Target, a hydrolase from Sharpea: MYIFLDIDGVLNTYNKHPANKRSIHSAHLIMLKKLIDETQAKIILISNWKFVPAALQECKLALESCHLHLDGITKDDMVHRGQGIIDYIHDHKIQNYVILDDDCFSDYNDELKRHLVLIDARYGLRPSDLHKAYKILIDEVPA

Starting minibinder, 67 residues: NLLKKTAEKIMAKLQPIYKKMLIDVNRKIAEADDAGDGEKKEKLIDMGYDILHQFKPPVKVYNRIMN

This is the structural model for those sequences.
Amino acid sequence: MYIFLDIDGVLNTYNKHPANKRSIHSAHLIMLKKLIDETQAKIILISNWKFVPAALQECKLALESCHLHLDGITKDDMVHRGQGIIDYIHDHKIQNYVILDDDCFSDYNDELKRHLVLIDARYGLRPSDLHKAYKILIDEVPA
Amino acid sequence: NLLKKTAEKIMAKLQPIYKKMLIDVNRKIAEADDAGDGEKKEKLIDMGYDILHQFKPPVKVYNRIMN
């Protein structure tokens, strides 16, 4: 079981203010921890934070604070996030996965959309999102 | 739907610019780190965060740092 994880709008609230652009929130991390504890899912980073070494390190440190770790990172061009996910799924022969993202990228095909939990960036990851993610990982059929 | 299609066209045109900016900023961060210039390193990291969020970077600030 795999979680394709965004950061902005998922583990923080989307904010253009410079002081908040580096934030990863403990409340959202705790919710992610609950999902991982129940599913043992691997965490694959899809966020643009992967493109700046200091920002990627911040992701790793934040996950470590909750006894989590990145299991992988997708490769893309900042615009075609869906292609990066498709390539990762193919290369690792992934069967059961969920995408946690606040945005549905233009290259998210119908298959990826069935696995997407679209998160409201105003609030970030919420308990209702965890329920949807759990059902996708276990049952493969969202309500 | 037209607004989303227009935004996608704009992002596709801006992608090569943001990619080049990220490569340049990441190189400059490493150079500032090697030189022990923590103030410049922090400013460059800040710019890296702006670029990865696809904010419209202030071209004047970018040119000043790279020149």

The site combined a largely nonpolar patch (Trp49, Phe51, Val52, Ala54, Ala55), a basic pair (Lys21, Arg22) and a loop carrying Asp77, Met78 and Val79. The binder lay against it with two helices. All structures and binding effects described here were computed, and none was measured. The starting sequence served as the first baseline.

The binder replacements Glu42→Asp/Leu52→Met ranked far lower, with no reliable pose. Both sat on helix 2, where Glu42 had formed a salt bridge with target Arg22 and Leu52 had rested against target Asn48, Trp49 and Val52. Aspartate's shorter reach or methionine's flexibility may have been responsible.

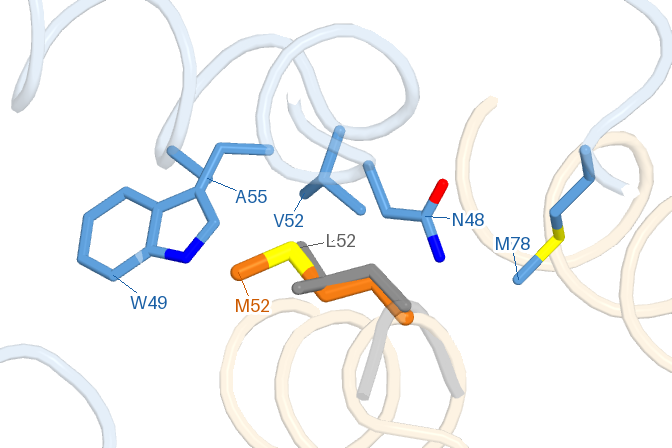
Leu52→Met near target Asn48, Trp49 and Val52, with the old side chain gray, the new one orange and target residues blue. Here and below, any dashes link polar atoms that lie close in one sampled model; the text follows the consensus of the predictions, so the two can differ.

With Glu8→Thr/Tyr49→Glu, the modelled interface deteriorated sharply, leaving the binder's placement uncertain. Glu8, on helix 1, had touched target Ser106, while Tyr49, on helix 2, had lain against target Lys21, Arg22, Trp49 and Ala55. Glutamate may have substituted poorly for that ring, despite the positive charges nearby.

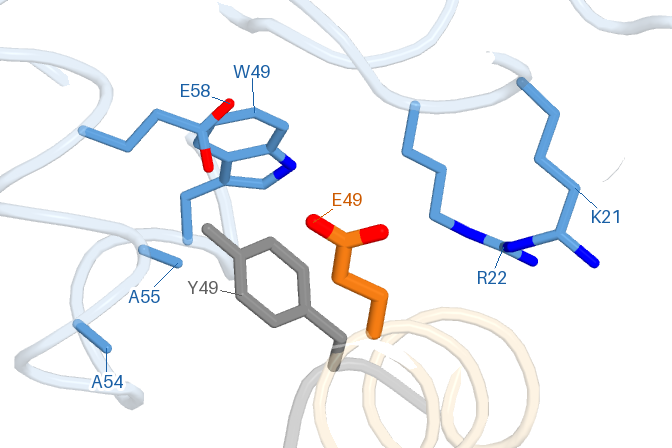
Tyr49→Glu beside target Lys21, Arg22, Trp49 and Glu58.

Tyr49→His/Leu52→Phe came out far behind in the prediction and could not be placed with confidence. Both original residues had contacted target Trp49, so the design altered that packing from two sides, with a smaller ring at 49 and a bulkier group at 52.

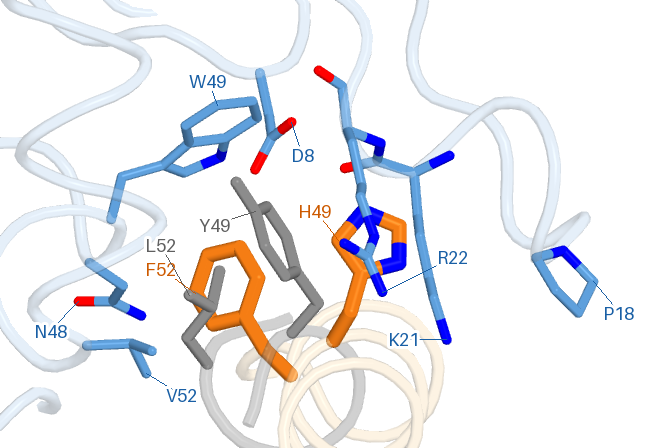
Tyr49→His/Leu52→Phe overlaid on the baseline pose, near target Lys21, Arg22 and Trp49.

Asn26→Leu/Ile51→Val underperformed badly in silico, yielding no dependable pose. Ile51, on helix 2, had only grazed target Met78, but Asn26, on helix 1, had hydrogen-bonded to the backbone of target Phe51. A leucine side chain cannot make that bond, a plausible cause of the loss.

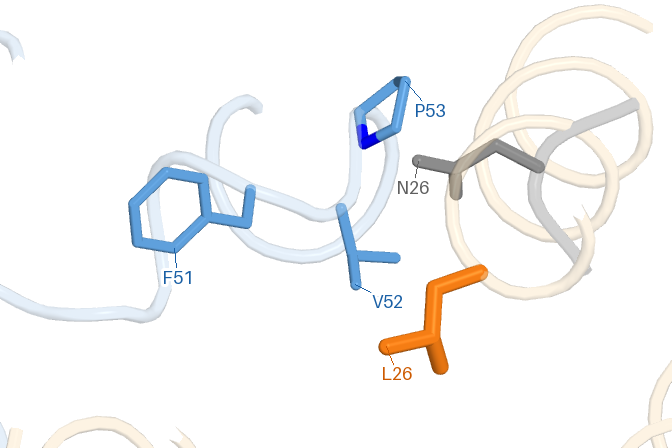
Asn26→Leu overlaid on the baseline pose, beside target Phe51, Val52 and Pro53.

The design Ile45→Thr/Tyr49→His ranked much lower, and its binding mode was unresolved. Ile45, a helical turn from Tyr49, had leaned on target Ala54. Both new side chains were smaller and more polar, but their separate effects could not be read.

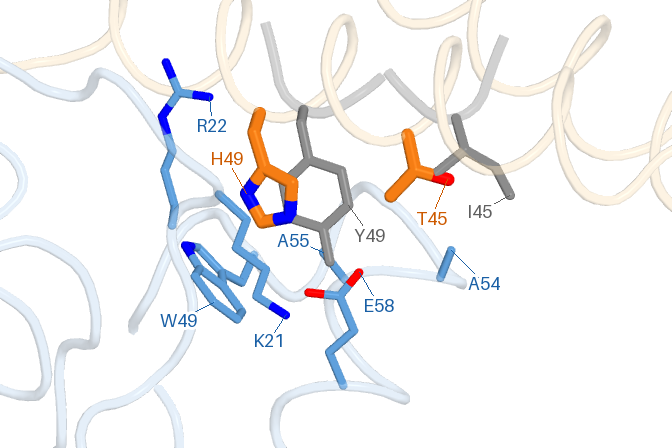
Ile45→Thr/Tyr49→His near target Arg22, Trp49, Ala54 and Ala55.

Glu8→Gly/Asn26→Tyr fell far behind in the prediction, without a credible pose. Glycine removed the side chain that had met target Ser106 and tends to destabilize helices. Tyrosine was probably too long to reproduce asparagine's hydrogen bond to target Phe51.

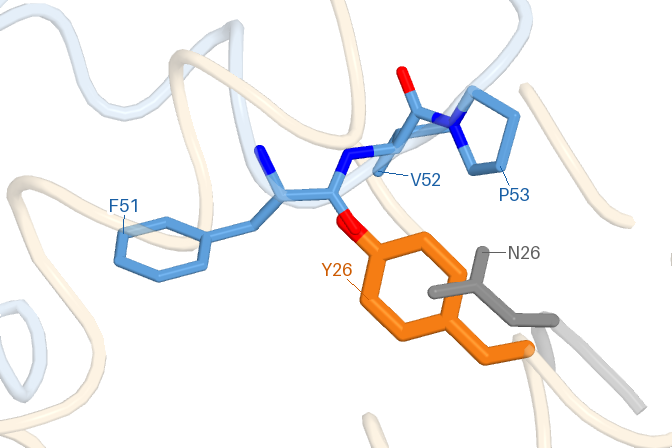
Asn26→Tyr overlaid on the baseline pose, beside target Phe51, Val52 and Pro53.

For Gly48→Leu/Leu52→Tyr, the modelled interface deteriorated severely and no trustworthy arrangement emerged. Gly48, on helix 2, had just brushed target Val52, which binder Leu52 also contacted. Enlarging both may have crowded that surface.

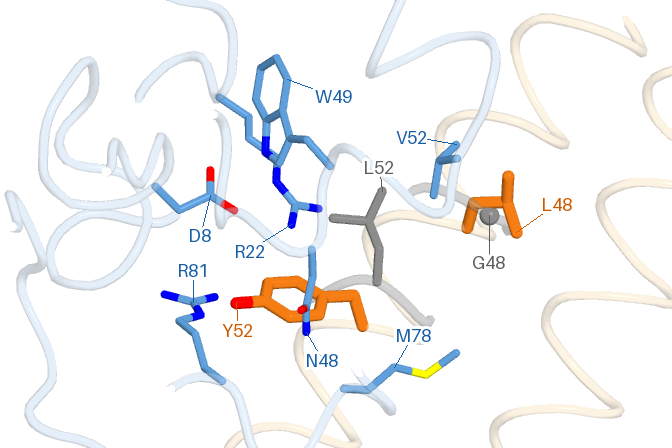
Gly48→Leu/Leu52→Tyr near target Asn48, Trp49 and Val52.

Lys41→Tyr/Tyr49→His came out far ahead in the prediction and became the baseline. His49 kept the packing against target Arg22, Trp49 and Ala55 and added a hydrogen bond to target Glu58. Elsewhere, binder Met11 and Phe55 gained contact with target Val79, and binder Gln15 with target Met78.

A compact ring able to donate a hydrogen bond seemed to suit this partly polar spot. Yet His49 had also appeared in two poorly ranked designs, so its context mattered. Position 41, on helix 2, had no persistent target contact before or after, leaving any contribution from Tyr41 unexplained.

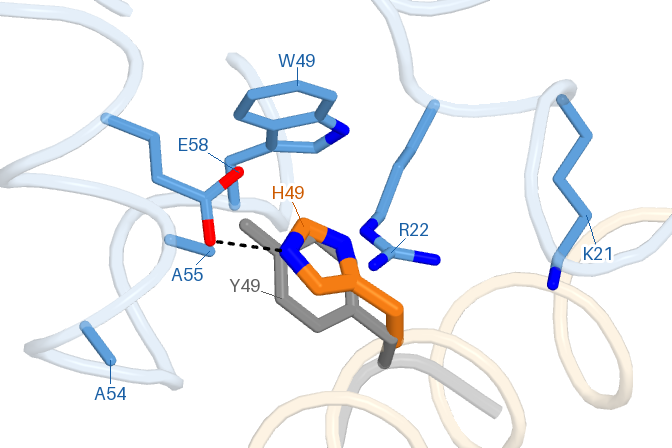
Tyr49→His among target Arg22, Trp49, Ala55 and Glu58.

Gly48→Tyr/Pro57→Ile ranked far lower. Tyr48 reached target Val52, Ala54 and Ala55 and hydrogen-bonded to Glu58, while Ile57 lost proline's faint contact with target Tyr14. However, binder Ile45, His49 and Leu52 lost their packing on target Ala54, Ala55 and Val52, respectively. The new ring apparently displaced its own neighbors.

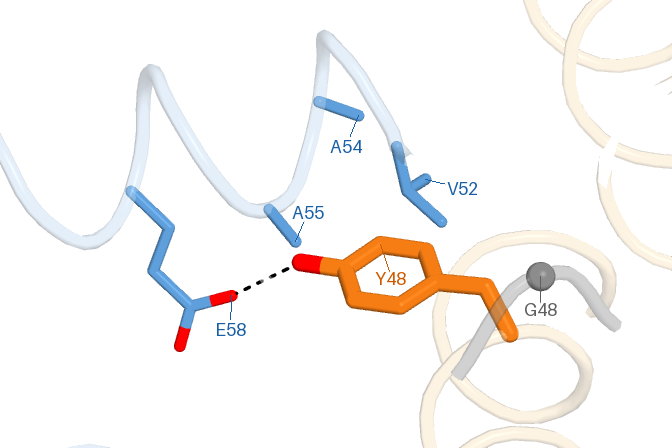
Gly48→Tyr against target Val52, Ala54, Ala55 and Glu58.

Lys19→Arg/Gly48→Leu underperformed by a wide margin in silico. On helix 1, Arg19 only skimmed target Met78, where lysine had packed. Leu48 settled on target Val52 and Ala55, but the pose shifted, breaking the hydrogen bonds from binder Gln15 and Asn26 to the target backbone. Binder Lys4 also came near the like-charged target Lys113.

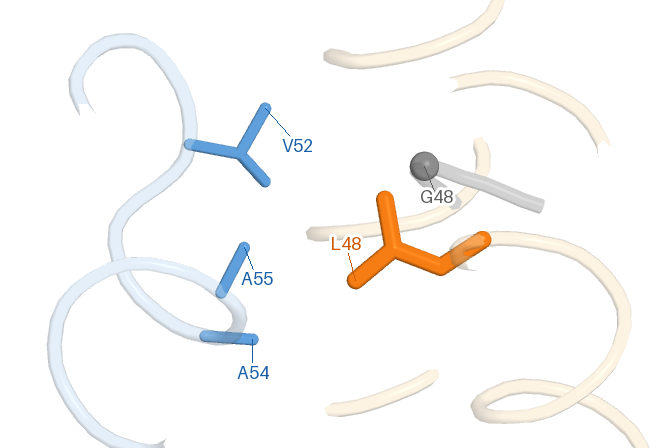
Gly48→Leu beside target Val52, Ala54 and Ala55.

The modelled interface deteriorated greatly with Gly48→Leu/Asn67→Leu. At the binder's C-terminus, leucine gave up asparagine's hydrogen bond to the backbone of target Cys104. Leu48 covered target Val52, Ala54 and Ala55, while binder Ile45 again lost target Ala54 and binder Asn26 lost its hydrogen bond. This recurring pattern suggested that bulk at 48 wedged the partners out of register.

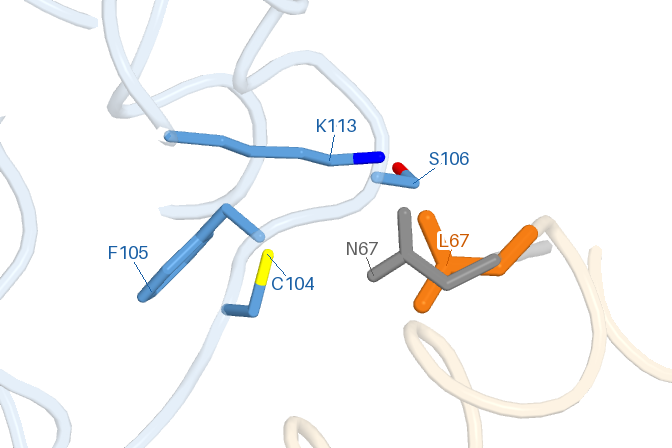
Asn67→Leu near target Cys104, Phe105, Ser106 and Lys113.

Met11→Val/Lys19→Val, both on helix 1, ranked much lower. Val11 still met target Val79, but Val19 scarcely reached target Met78, and binder Gln15 lost that contact too. Short, β-branched side chains probably covered this loop less well, and they also favor helices less.

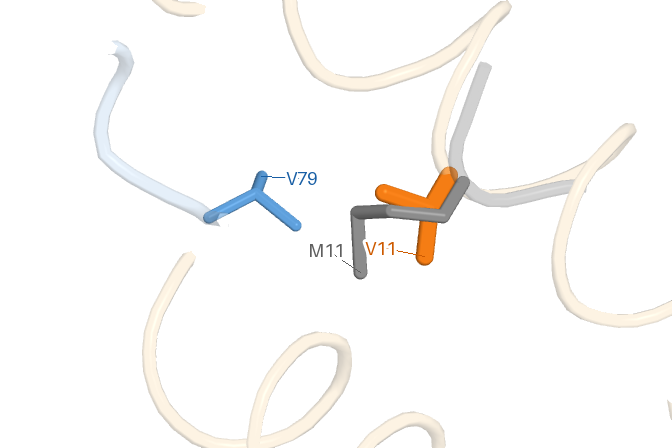
Met11→Val next to target Val79.

Ile45→Thr/Val59→Leu outperformed the baseline in silico and took its place. Thr45 retained the contact with target Ala54. On helix 2, Val59 had touched target Phe105, whereas the longer Leu59 reached both Phe105 and Val79. Binder Asn26 also gained packing on target Pro53. Leucine's reach offered a likely explanation, although neither replacement was tested alone. Thr45 and His49 had fared poorly together earlier, when Tyr41 and Leu59 were absent.

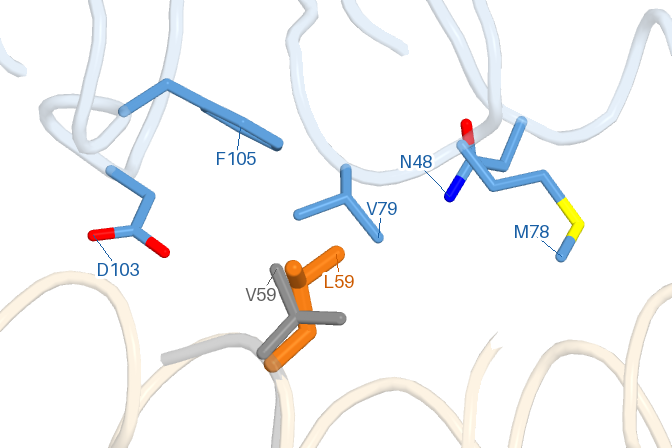
Val59→Leu near target Met78, Val79 and Phe105.

Gln15→Lys/Asp50→Gly ranked about level, so the baseline stayed. Lys15 exchanged glutamine's hydrogen bond to the backbone of target Asp77 for a salt bridge with its side chain. On helix 2, Gly50 gave up aspartate's salt bridge with target Lys21. The gain and loss may have cancelled, or both may have mattered little.

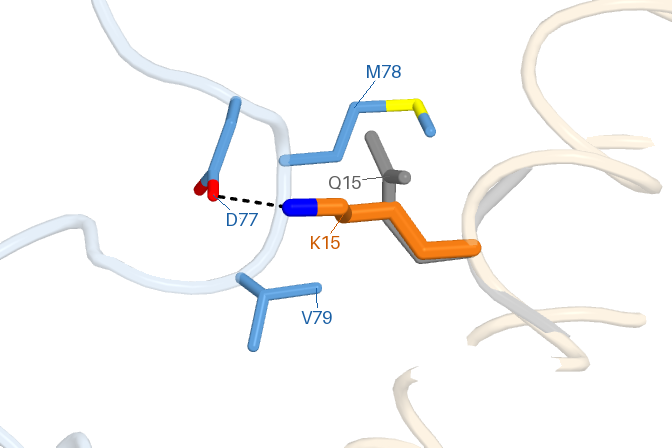
Gln15→Lys beside target Asp77, Met78 and Val79.

Met11→Pro/Gln15→Glu came out far behind in the prediction, with no convincing pose. Proline could have distorted helix 1 where methionine had met target Val79. Glutamate could not donate glutamine's hydrogen bond and may have been repelled by target Asp77.

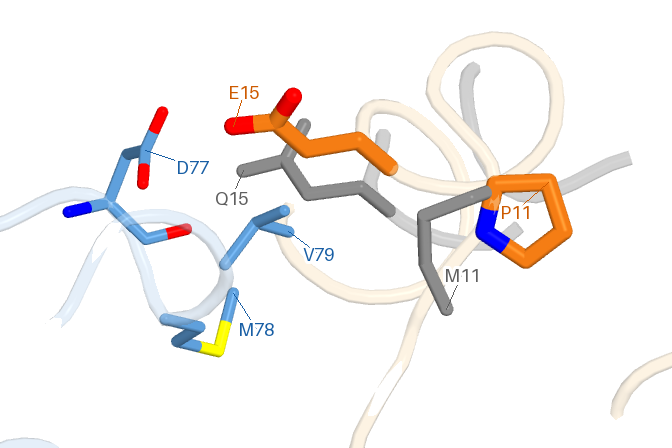
Met11→Pro/Gln15→Glu near target Asp77, Met78 and Val79.

Under Leu52→Asp/Phe55→Gln, the modelled interface deteriorated drastically and the pose became unreliable. Leu52 had covered target Trp49 and Val52, and Phe55, a turn further along, target Met78 and Val79. The polar replacements presumably left these hydrophobic surfaces poorly matched.

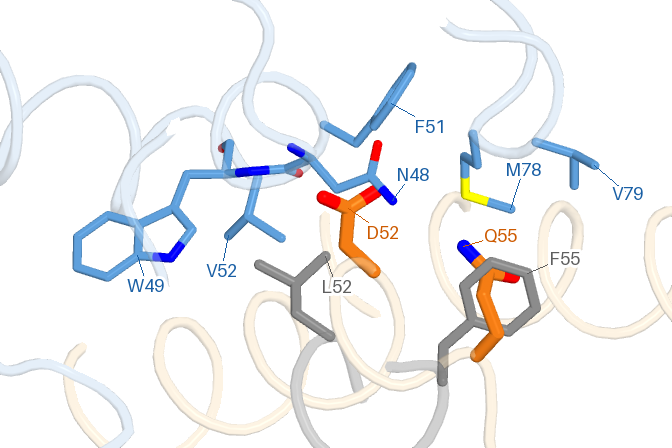
Leu52→Asp/Phe55→Gln overlaid on the baseline pose, near target Trp49, Val52, Met78 and Val79.

Tyr41→His/Leu52→Lys performed about equally in silico and was not carried forward. Tyr41 had lightly brushed target Ala54, and His41 made no lasting contact. Lys52 still packed on target Trp49 and Val52 and added a hydrogen bond to the backbone of target Lys21. Its long aliphatic stem apparently stood in for leucine, which aspartate could not offer.

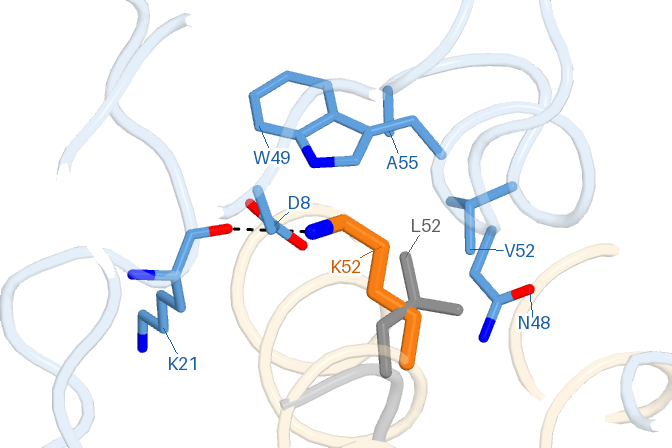
Leu52→Lys among target Lys21, Trp49 and Val52.

Lys43→Met/Leu59→Val ranked far lower and lacked a well-defined pose. Valine shortened the side chain that had spanned target Val79 and Phe105, while Lys43, on helix 2, had made no stable target contact. Because Val59 had been compatible with a confident pose earlier, the contacts did not fully explain this result.

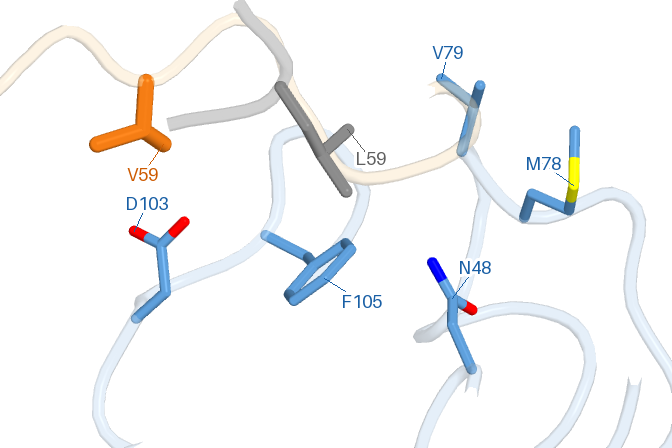
Leu59→Val overlaid on the baseline pose, near target Val79 and Phe105.

The best design overall carried Lys41→Tyr/Ile45→Thr/Tyr49→His/Val59→Leu. It came out far ahead of the start in the prediction, with a confidently modelled interface.

Final sequence: NLLKKTAEKIMAKLQPIYKKMLIDVNRKIAEADDAGDGEKYEKLTDMGHDILHQFKPPLKVYNRIMN

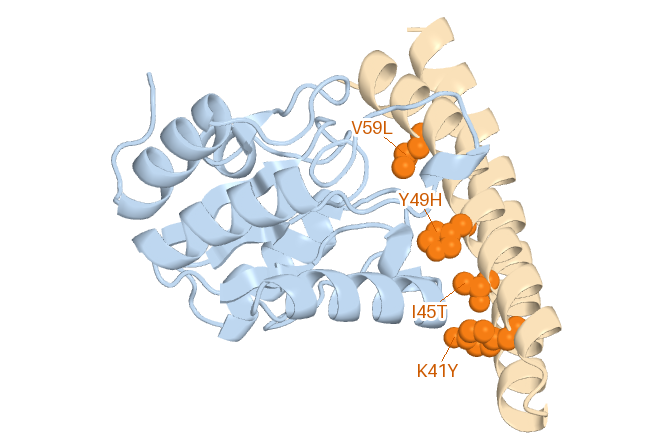
The final complex, with the target pale blue, the binder pale orange and side chains differing from the start as orange spheres.

The predictions favored a binder whose helix 2 carried most of the interface. In the right context, histidine at 49 suited the space between target Trp49 and Glu58. Position 52 appeared to need an aliphatic stretch, from leucine or lysine, against target Trp49 and Val52, while threonine sufficed at 45. Binder Met11, Lys19, Phe55 and Leu59 supplied the long or hydrophobic side chains that covered target Met78, Val79 and Phe105.

Around this packing, the favored design placed acidic Glu42, Asp46 and Asp50 by target Lys21 and Arg22, and basic Lys56 and Lys60 by target Asp102. Its amides at 15, 26, 63 and 67 hydrogen-bonded to the target backbone, though lysine was tolerated at 15. Some of these positions were never varied, and every replacement came with a partner, so individual preferences remained inferences. The predictions argued against bulk at 48, aromatic rings or aspartate at 52, removing Asn26, shortening the side chains facing target Met78 and Val79, and pairing proline at 11 with an acid at 15.